A protein surface that mixes exposed strand backbone, hydrophobic side chains and arginines poses a threefold chemical problem: a binder has to find hydrogen-bond partners, bury nonpolar area and accommodate positive charge, all in one pose. The site considered here, on the ribonuclease P protein component of Carboxydothermus hydrogenoformans, is such a surface, and the binder is a 123-residue nanobody.

The target sequence: MNKCRFLSKNEEYRNIYQNGRSIASRYFVVYYLKNEDEKKLPSFGISVSKKIGKAVVRNRLRRRLKEALKRLCFEFLPGYDYVIIPRLSFKNDEFSVILEQLLYIIKLMKRSIDNA

The starting nanobody: EVQLVESGGRLVRTGGSLRLSCAASGFTFDDYVMGWFRQAPGKEREVVAAILWDASFATHASFVKGRFTISRDNAKNTVYLQMNSLKPEDTAVYYCAALYSGIIGNPEDYDYWGQGTQVTVSS

Predicted starting complex, target first:
């Protein structure tokens, strides 16, 4: 049974924003920051802008993102902390689309890390 | 036709301040990450700062640590770079750029570029 951690403190989010790298895709921006333990399971934060919609819409998107991140936990690189930010133009919260776009970001992130 | 037009670059003394502007047209500004890059003679173009489409998050390069601030005004389709405590090492051509998808710090991923504005910082 695998459980990725979800960030709970504003300080954790701020640290990733200030010190991490970032990638934009069609539907998401992801910040990522290497932590000290290369074998630690990924940790995830989710930040949904109030401009995306009403609270019901935002909470549904958060729930779907959490489920997708749990599903893709081992596809993300261990030893990194992440914040996932949906773009304002993202209107399709179908689960398969979320999975597809997160997998694309993982591919881009791996290329970014390999080229650094 | 897409245009990014930088302005505000000039000669300033060490310790001085300067505000760069970039006026954008011809694309849906609110859908793009906006970035400032700089290129000194003989060096590669490097990211200075980037800001998300709704200004909710901004990233700054470590070498500008607390001295530069990126901002955007979506009503005016304009992105800004406030530059404080300028050093001779900041001398470069500064470029405005727009990114829809890609690595935010990688200039090769940016879709549109301005022509640049020269900033020169004298001793």
């Amino acid at each position: 049974m695998n459980k990725c951690r979800f960030l709970s403190k504003n300080e954790e989010y701020r640290n990733i924003y200030q010190n991490g790298r970032s990638i934009a895709s069609r539907y998401f921006v992801v910040y990522y920051l290497k932590n000290e333990d290369e074998k630690k399971l990924p940790s995830f934060g989710i930040s949904v802008s109030k401009k995306i919609g009403k609270a019901v819409v935002r909470n549904r998107l958060r729930r779907r993102l959490k489920e997708a991140l749990k599903r893709l936990c081992f596809e993300f690189l261990p030893g990194y902390d992440y914040v996932i930010i949906p773009r304002l133009s993202f209107k399709n919260d179908e689960f398969s689309v979320i999975l597809e776009q997160l997998l694309y970001i993982i591919k881009l992130m791996k290329r970014s890390i390999d080229n650094a | 036709e897409v245009q990014l037009v930088e302005s505000g670059g000039r000669l300033v003394r060490t310790g001085g301040s300067l505000r760069l502007s970039c006026a954008a047209s011809g694309f849906t500004f609110d859908d793009y990450v906006m970035g400032w890059f700089r290129q000194a003679p003989g060096k590669e173009r490097e990211v200075v700062a980037a800001i998300l489409w709704d200004a909710s998050f901004a990233t700054h390069a470590s070498f500008v640590k607390g001295r530069f601030t990126i901002s955007r005004d979506n009503a005016k389709n304009t992105v800004y770079l406030q530059m404080n405590s300028l050093k001779p090492e900041d001398t470069a051509v500064y470029y405005c750029a727009a990114l829809y998808s890609g690595i935010i710090g990688n200039p090769e991923d940016y879709d549109y570029w301005g022509q640049g504005t020269q900033v020169t910082v004298s001793s």

Every structure and effect described here is computed, by predicting the complex and evaluating its interface, and none is measured.

In the starting model, the binder's CDR3 runs along the target strand from Ser22 to Ala24, CDR2 rests on target Tyr17, Val29, Ile85, Arg87 and Leu88, and CDR1 reaches target Arg87. Each candidate adds one mutation to the template, meaning the best design so far, and replaces it only by doing better.

Within the binder, the G102M change decreases its predicted affinity for the target. Gly102 in CDR3 shares a backbone hydrogen bond with target Ala24, whereas the methionine candidate cannot be placed reliably. A plausible inference is that the two backbones approach too closely to admit a long side chain.

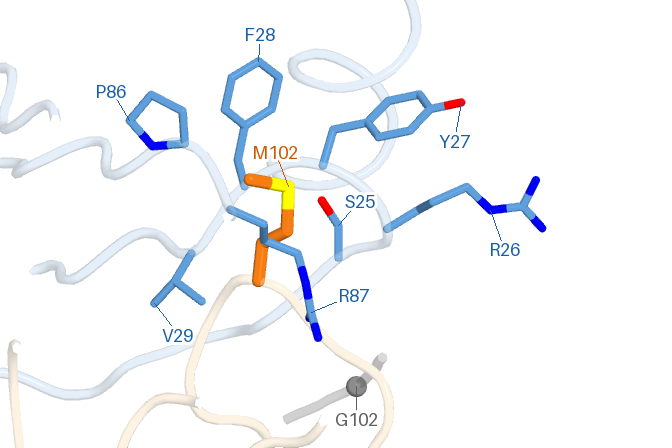
G102M is overlaid on the template's pose near target Ser25, Val29 and Arg87, with the old side chain gray, the new one orange and target residues blue. These views use one predicted model apiece and draw its polar contacts as dashes; the description keeps to bonds found in a majority of the models.

W53F probably leaves the binder holding the target about as tightly, according to the prediction. Tryptophan and phenylalanine at this CDR2 position both lie against target Val29, Arg87 and Leu88, so the smaller ring seems to cover the surface that matters. The template keeps Trp53.

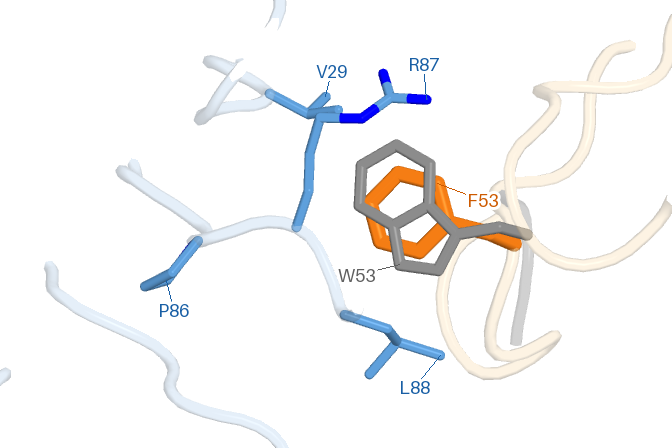
W53F is shown with target Val29, Pro86, Arg87 and Leu88.

For predicted binding to the target, Y32Q is highly beneficial, and this candidate becomes the template. Position 32 in CDR1 only grazes target Arg87 with either side chain. The gains come next door, where binder Asp31 acquires a salt bridge to target Arg87, along with packing and a hydrogen bond to the backbone at target Leu88. Binder Trp53 and Asp54 lose their packing on target Val29 and Leu88, respectively. Removing the bulky ring may let the aspartate settle against the target loop.

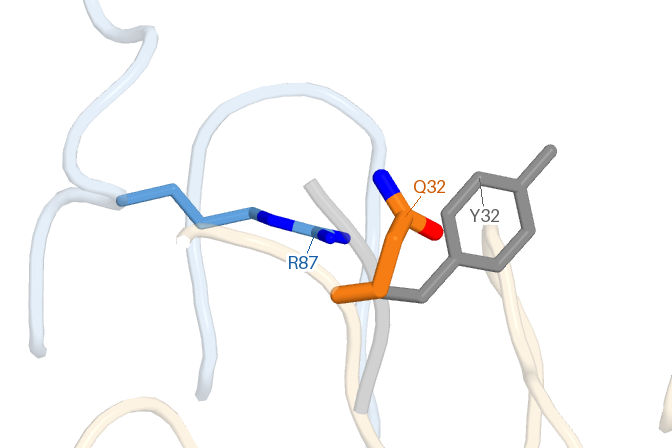
Y32Q is shown beside target Arg87.

In summary, N106S is a large predicted setback. Neither asparagine nor serine at this CDR3 position keeps a steady hold on the target. Yet binder Asp31 loses its packing on target Leu88 and its hydrogen bonds to the backbone of Leu88 and Ser89, while binder Trp53 and Asp54 pick up contacts. Asn106 may therefore act indirectly, by supporting the shape of the loops.

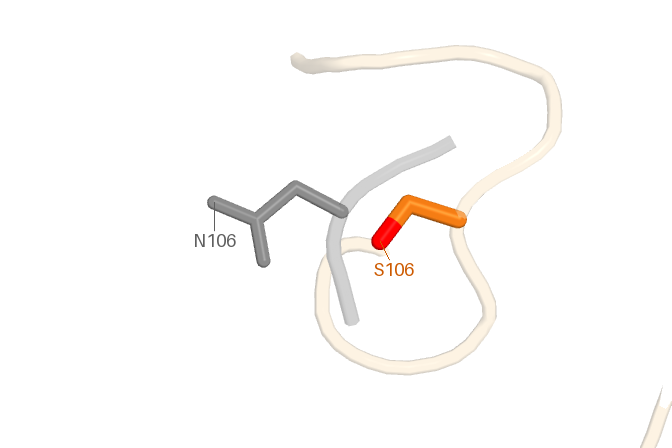
N106S is shown with no target residue close enough to draw.

With D30G, computed binding goes down. This CDR1 position merely brushes target Leu88 before and after, but its neighbor Asp31 gives up the salt bridge to target Arg87 and its grip on target Leu88. Glycine allows more backbone motion, which could loosen the loop that presents Asp31.

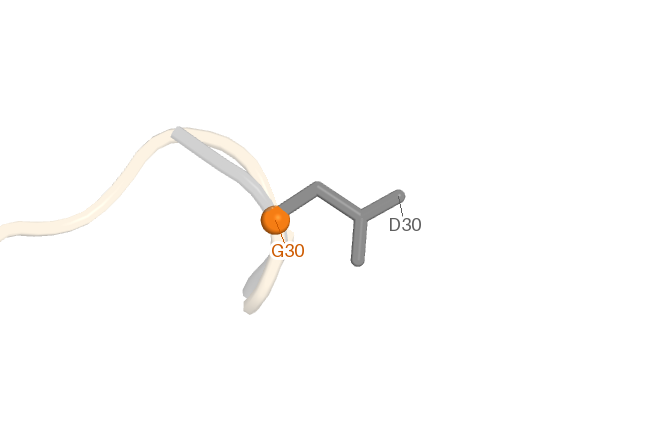
D30G is shown without target residues, as none is near enough.

The G102I change sharply decreases the binder's predicted affinity. As with methionine, no trustworthy pose emerges, so the fate of the backbone bond to target Ala24 cannot be read. That both a flexible and a branched side chain fare poorly suggests a need for glycine's small size or its unusual backbone angles.

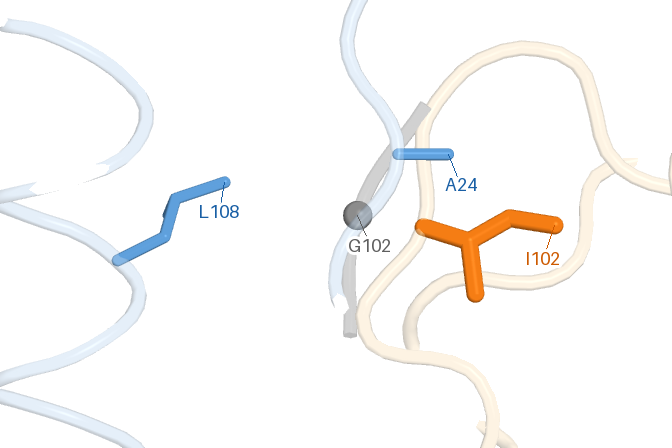
G102I is overlaid on the template's pose near target Ala24 and Leu108.

Y100F is expected to leave the binder attached far less tightly. The backbone of this CDR3 residue still hydrogen-bonds to target Arg87, and binder Gln32 gains a bond to the same arginine. However, binder Asp31 loses its salt bridge, and binder Ile104 slips off target Ala24. Only a hydroxyl has been removed, so that group may help organize the loops.

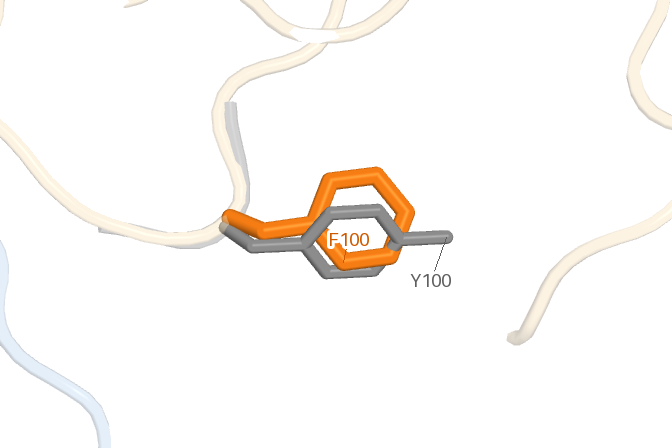
Y100F is shown with no target residue in drawing range.

For modelled binding, S101T is beneficial, and it joins the template. Serine and threonine in this CDR3 position both rest against target Ser25, and a new hydrogen bond appears between the binder's framework Lys65 and the backbone of target Gln18. Threonine keeps the hydroxyl and adds a branch that favors extended backbone, which may suit a segment lying along a strand.

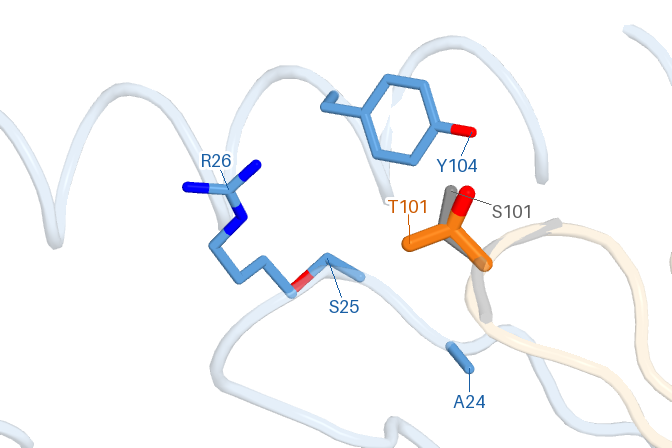
S101T is shown with target Ala24, Ser25, Arg26 and Tyr104.

A58L amounts to a setback in the prediction. Ala58 in CDR2 hardly reaches target Tyr17, and leucine adds only a glancing touch on target Tyr31. Hydrogen bonds from binder Phe57 to target Tyr31 and from binder Lys65 to target Gln18 disappear, despite gains at binder Trp53 and Asp54. The extra bulk seems to shift the loop without finding a pocket.

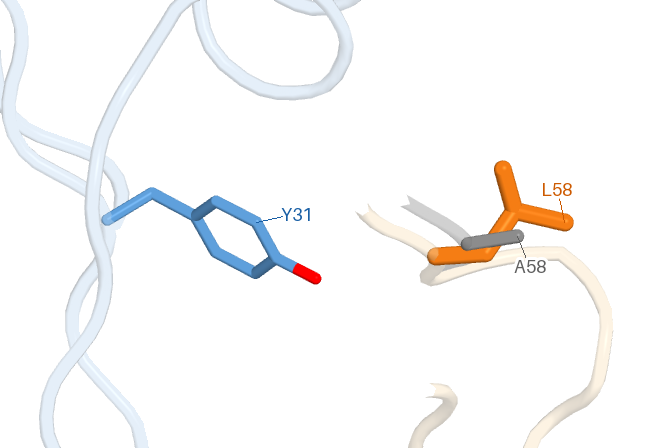
A58L is shown beside target Tyr31.

With F57Y, predicted binding stays about where it is. The CDR2 ring still sits on target Tyr17 and Ile85, and tyrosine adds packing and a hydrogen bond with target Ser47, while binder Lys65 loses its bond to target Gln18. A new hydrogen bond often does little more than repay the cost of displacing water, as may happen here. Phe57 stays.

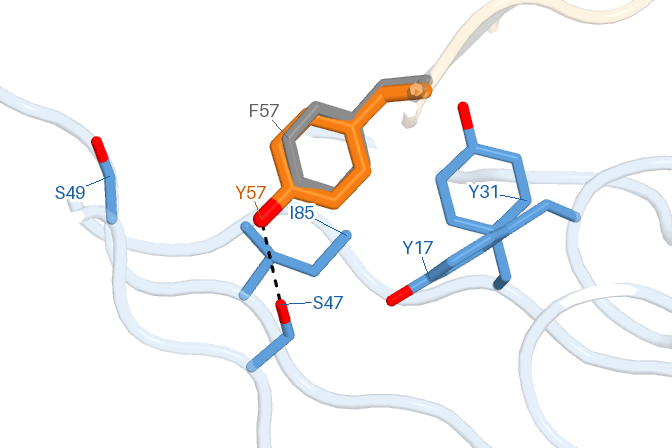
F57Y is shown with target Tyr17, Tyr31, Ser47, Ser49 and Ile85.

Within the binder, the G105A change does not appreciably alter computed affinity. Gly105 in CDR3 skims target Ser22, and alanine makes no lasting contact. The bond from binder Lys65 to target Gln18 is again lost, apparently at little cost. A methyl group seems tolerated but idle here, and the template is unchanged.

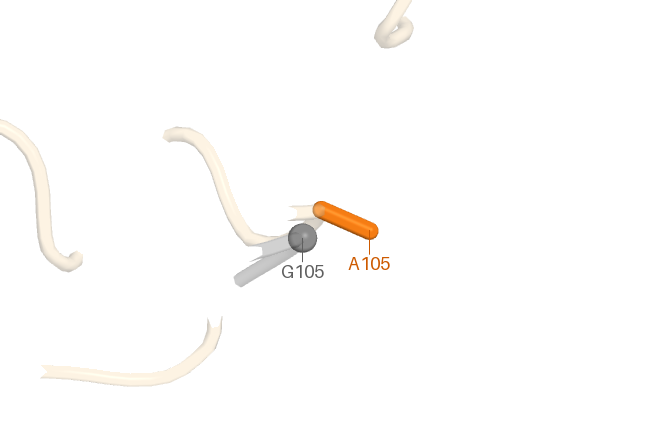
G105A is shown with no target residue near enough to appear.

T101P probably leaves the binder much more weakly bound, by the prediction. Thr101 leans on target Ser25, but the proline candidate yields no dependable pose to compare. Proline restricts the backbone and removes its amide hydrogen, which could distort CDR3 just where it meets the target strand.

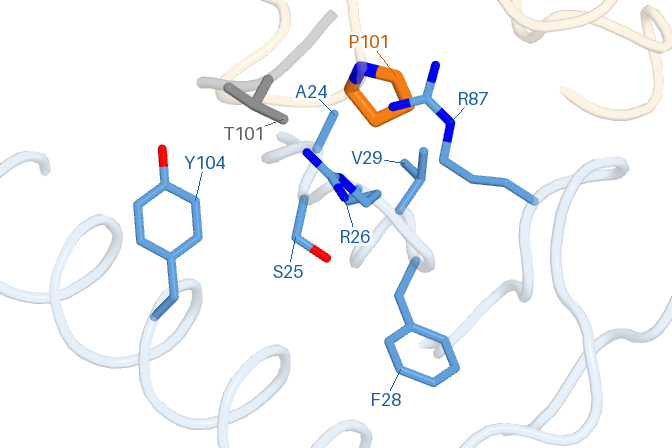
T101P is overlaid on the template's pose near target Ala24, Ser25, Arg26 and Arg87.

For predicted binding, D31E is detrimental. In the template, binder Asp31 forms a salt bridge with target Arg87, nestles against Leu88 and hydrogen-bonds to Leu88 and Ser89. Glutamate retains only the bond from its own backbone to Arg87, and several CDR2 contacts go too. The charge is identical, so the likely difficulty is reach: one more methylene carries the carboxylate out of position.

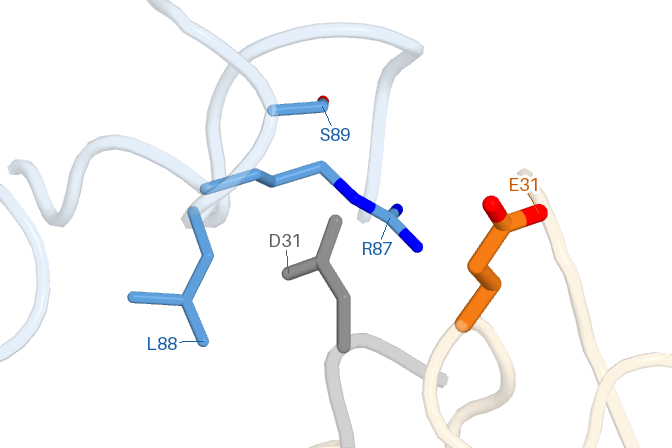
D31E is shown with target Arg87, Leu88 and Ser89.

The computed verdict on A55P is an improvement, and it is carried forward. Neither residue at this CDR2 position has a persistent target contact. Binder Trp53 regains target Val29, while binder Phe57 loses its backbone bond to target Tyr31, an exchange that does not clearly explain the gain. Proline may stiffen the loop in a useful shape.

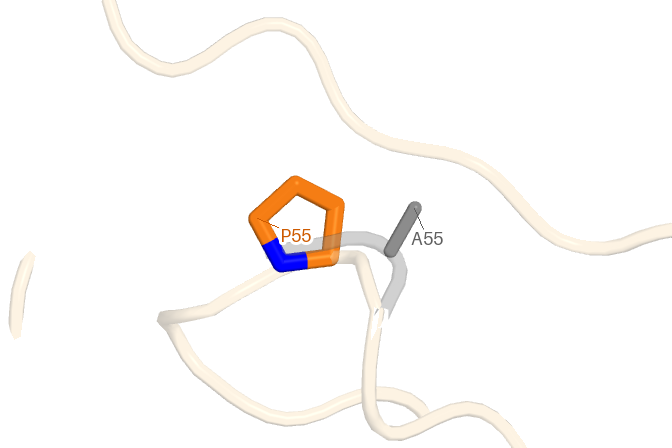
A55P is shown with no target residue close by to draw.

With L52T, modelled binding drops steeply. Both side chains at this CDR2 position touch target Val29 and Tyr31, and binder Trp53 even adds contact with target Pro86, so the list of partners does not explain the drop. Threonine is shorter and more polar, and presumably fills this hydrophobic patch less well.

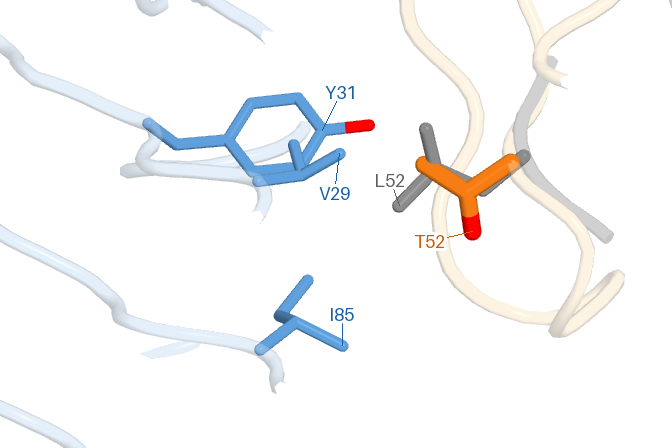
L52T is shown with target Val29, Tyr31 and Ile85.

The S56F change leaves the binder's predicted affinity essentially unaltered. Ser56 in CDR2 scarcely meets target Tyr17, whereas phenylalanine packs against it. That added contact may be too exposed to contribute much, and the template retains serine.

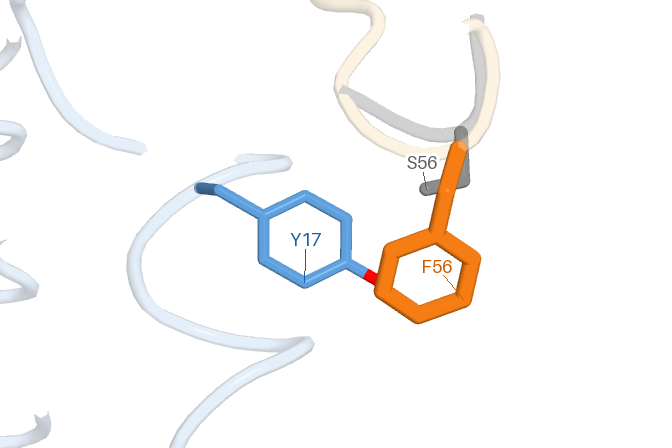
S56F is shown beside target Tyr17.

G105D is expected to leave the binder holding the target more tightly, and it enters the template. Glycine has no stable target contact at this point, while aspartate forms a salt bridge with target Arg21; binder Asp31 gives up its packing on target Ser89. Since alanine here is neutral in an earlier template, the benefit probably comes from the charge pair more than from simply replacing glycine.

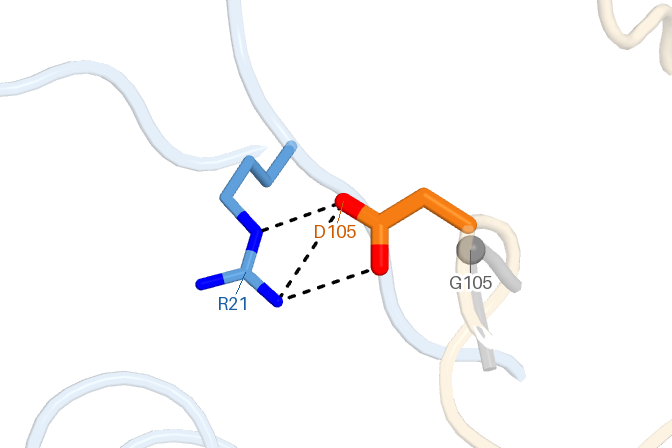
G105D is shown beside target Arg21.

In sum, I104W is a major predicted setback. Ile104 in CDR3 lies across target Ser22, Ile23 and Ala24. Tryptophan preserves the backbone hydrogen bond with Ser22 but packs on target Arg21 and Ser22, abandoning Ile23 and Ala24. Although binder Tyr100 gains contact with target Arg87, the large flat ring appears to fit this strand less well than a compact, branched side chain.

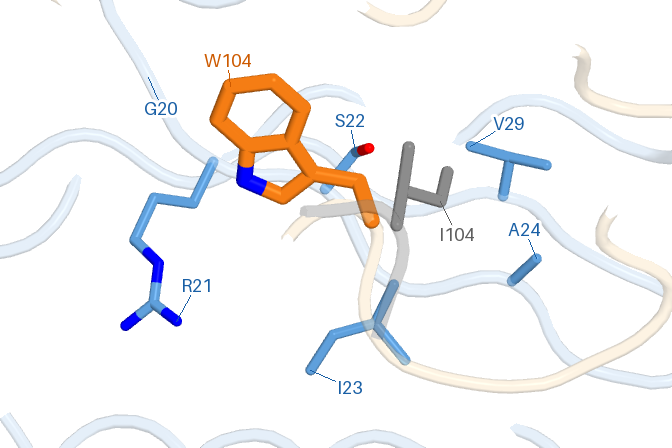
I104W is shown with target Arg21, Ser22, Ile23 and Ala24.

The best design overall is Y32Q/A55P/S101T/G105D. It is predicted to bind far better than the starting nanobody, and its interface is modelled with confidence.

Its sequence: EVQLVESGGRLVRTGGSLRLSCAASGFTFDDQVMGWFRQAPGKEREVVAAILWDPSFATHASFVKGRFTISRDNAKNTVYLQMNSLKPEDTAVYYCAALYTGIIDNPEDYDYWGQGTQVTVSS

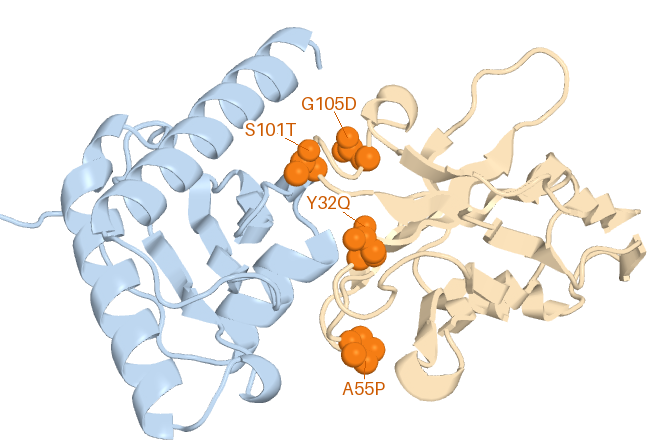
The whole final complex is shown with the target pale blue, the binder pale orange and the side chains that differ from the start as orange spheres.

Against this target, the predictions favor a binder that answers each part of the site in kind. The target's arginines call for acidic partners: binder Asp31 at Arg87, where the short side chain also engages target Leu88 and Ser89, and binder Asp105 at Arg21. The target strand from Ser22 to Ala24 calls for close backbone pairing, through Gly102 and Ile104 in the binder, with Thr101 and Ile103 packing alongside. The hydrophobic surface around target Tyr17, Val29, Tyr31 and Ile85 favors leucine at binder position 52 and aromatic rings at 53 and 57.

The predictions also favor binder residues that seem to work through loop shape: Gln32 and Pro55, together with the original Asp30, Asn106 and the hydroxyl of Tyr100. They disfavor added bulk at binder positions 58, 102 and 104, proline at 101, a small polar residue at 52 and a longer acid at 31. Mutations elsewhere that pull Asp31 off the target loop also fare poorly, so that contact is worth checking in every candidate.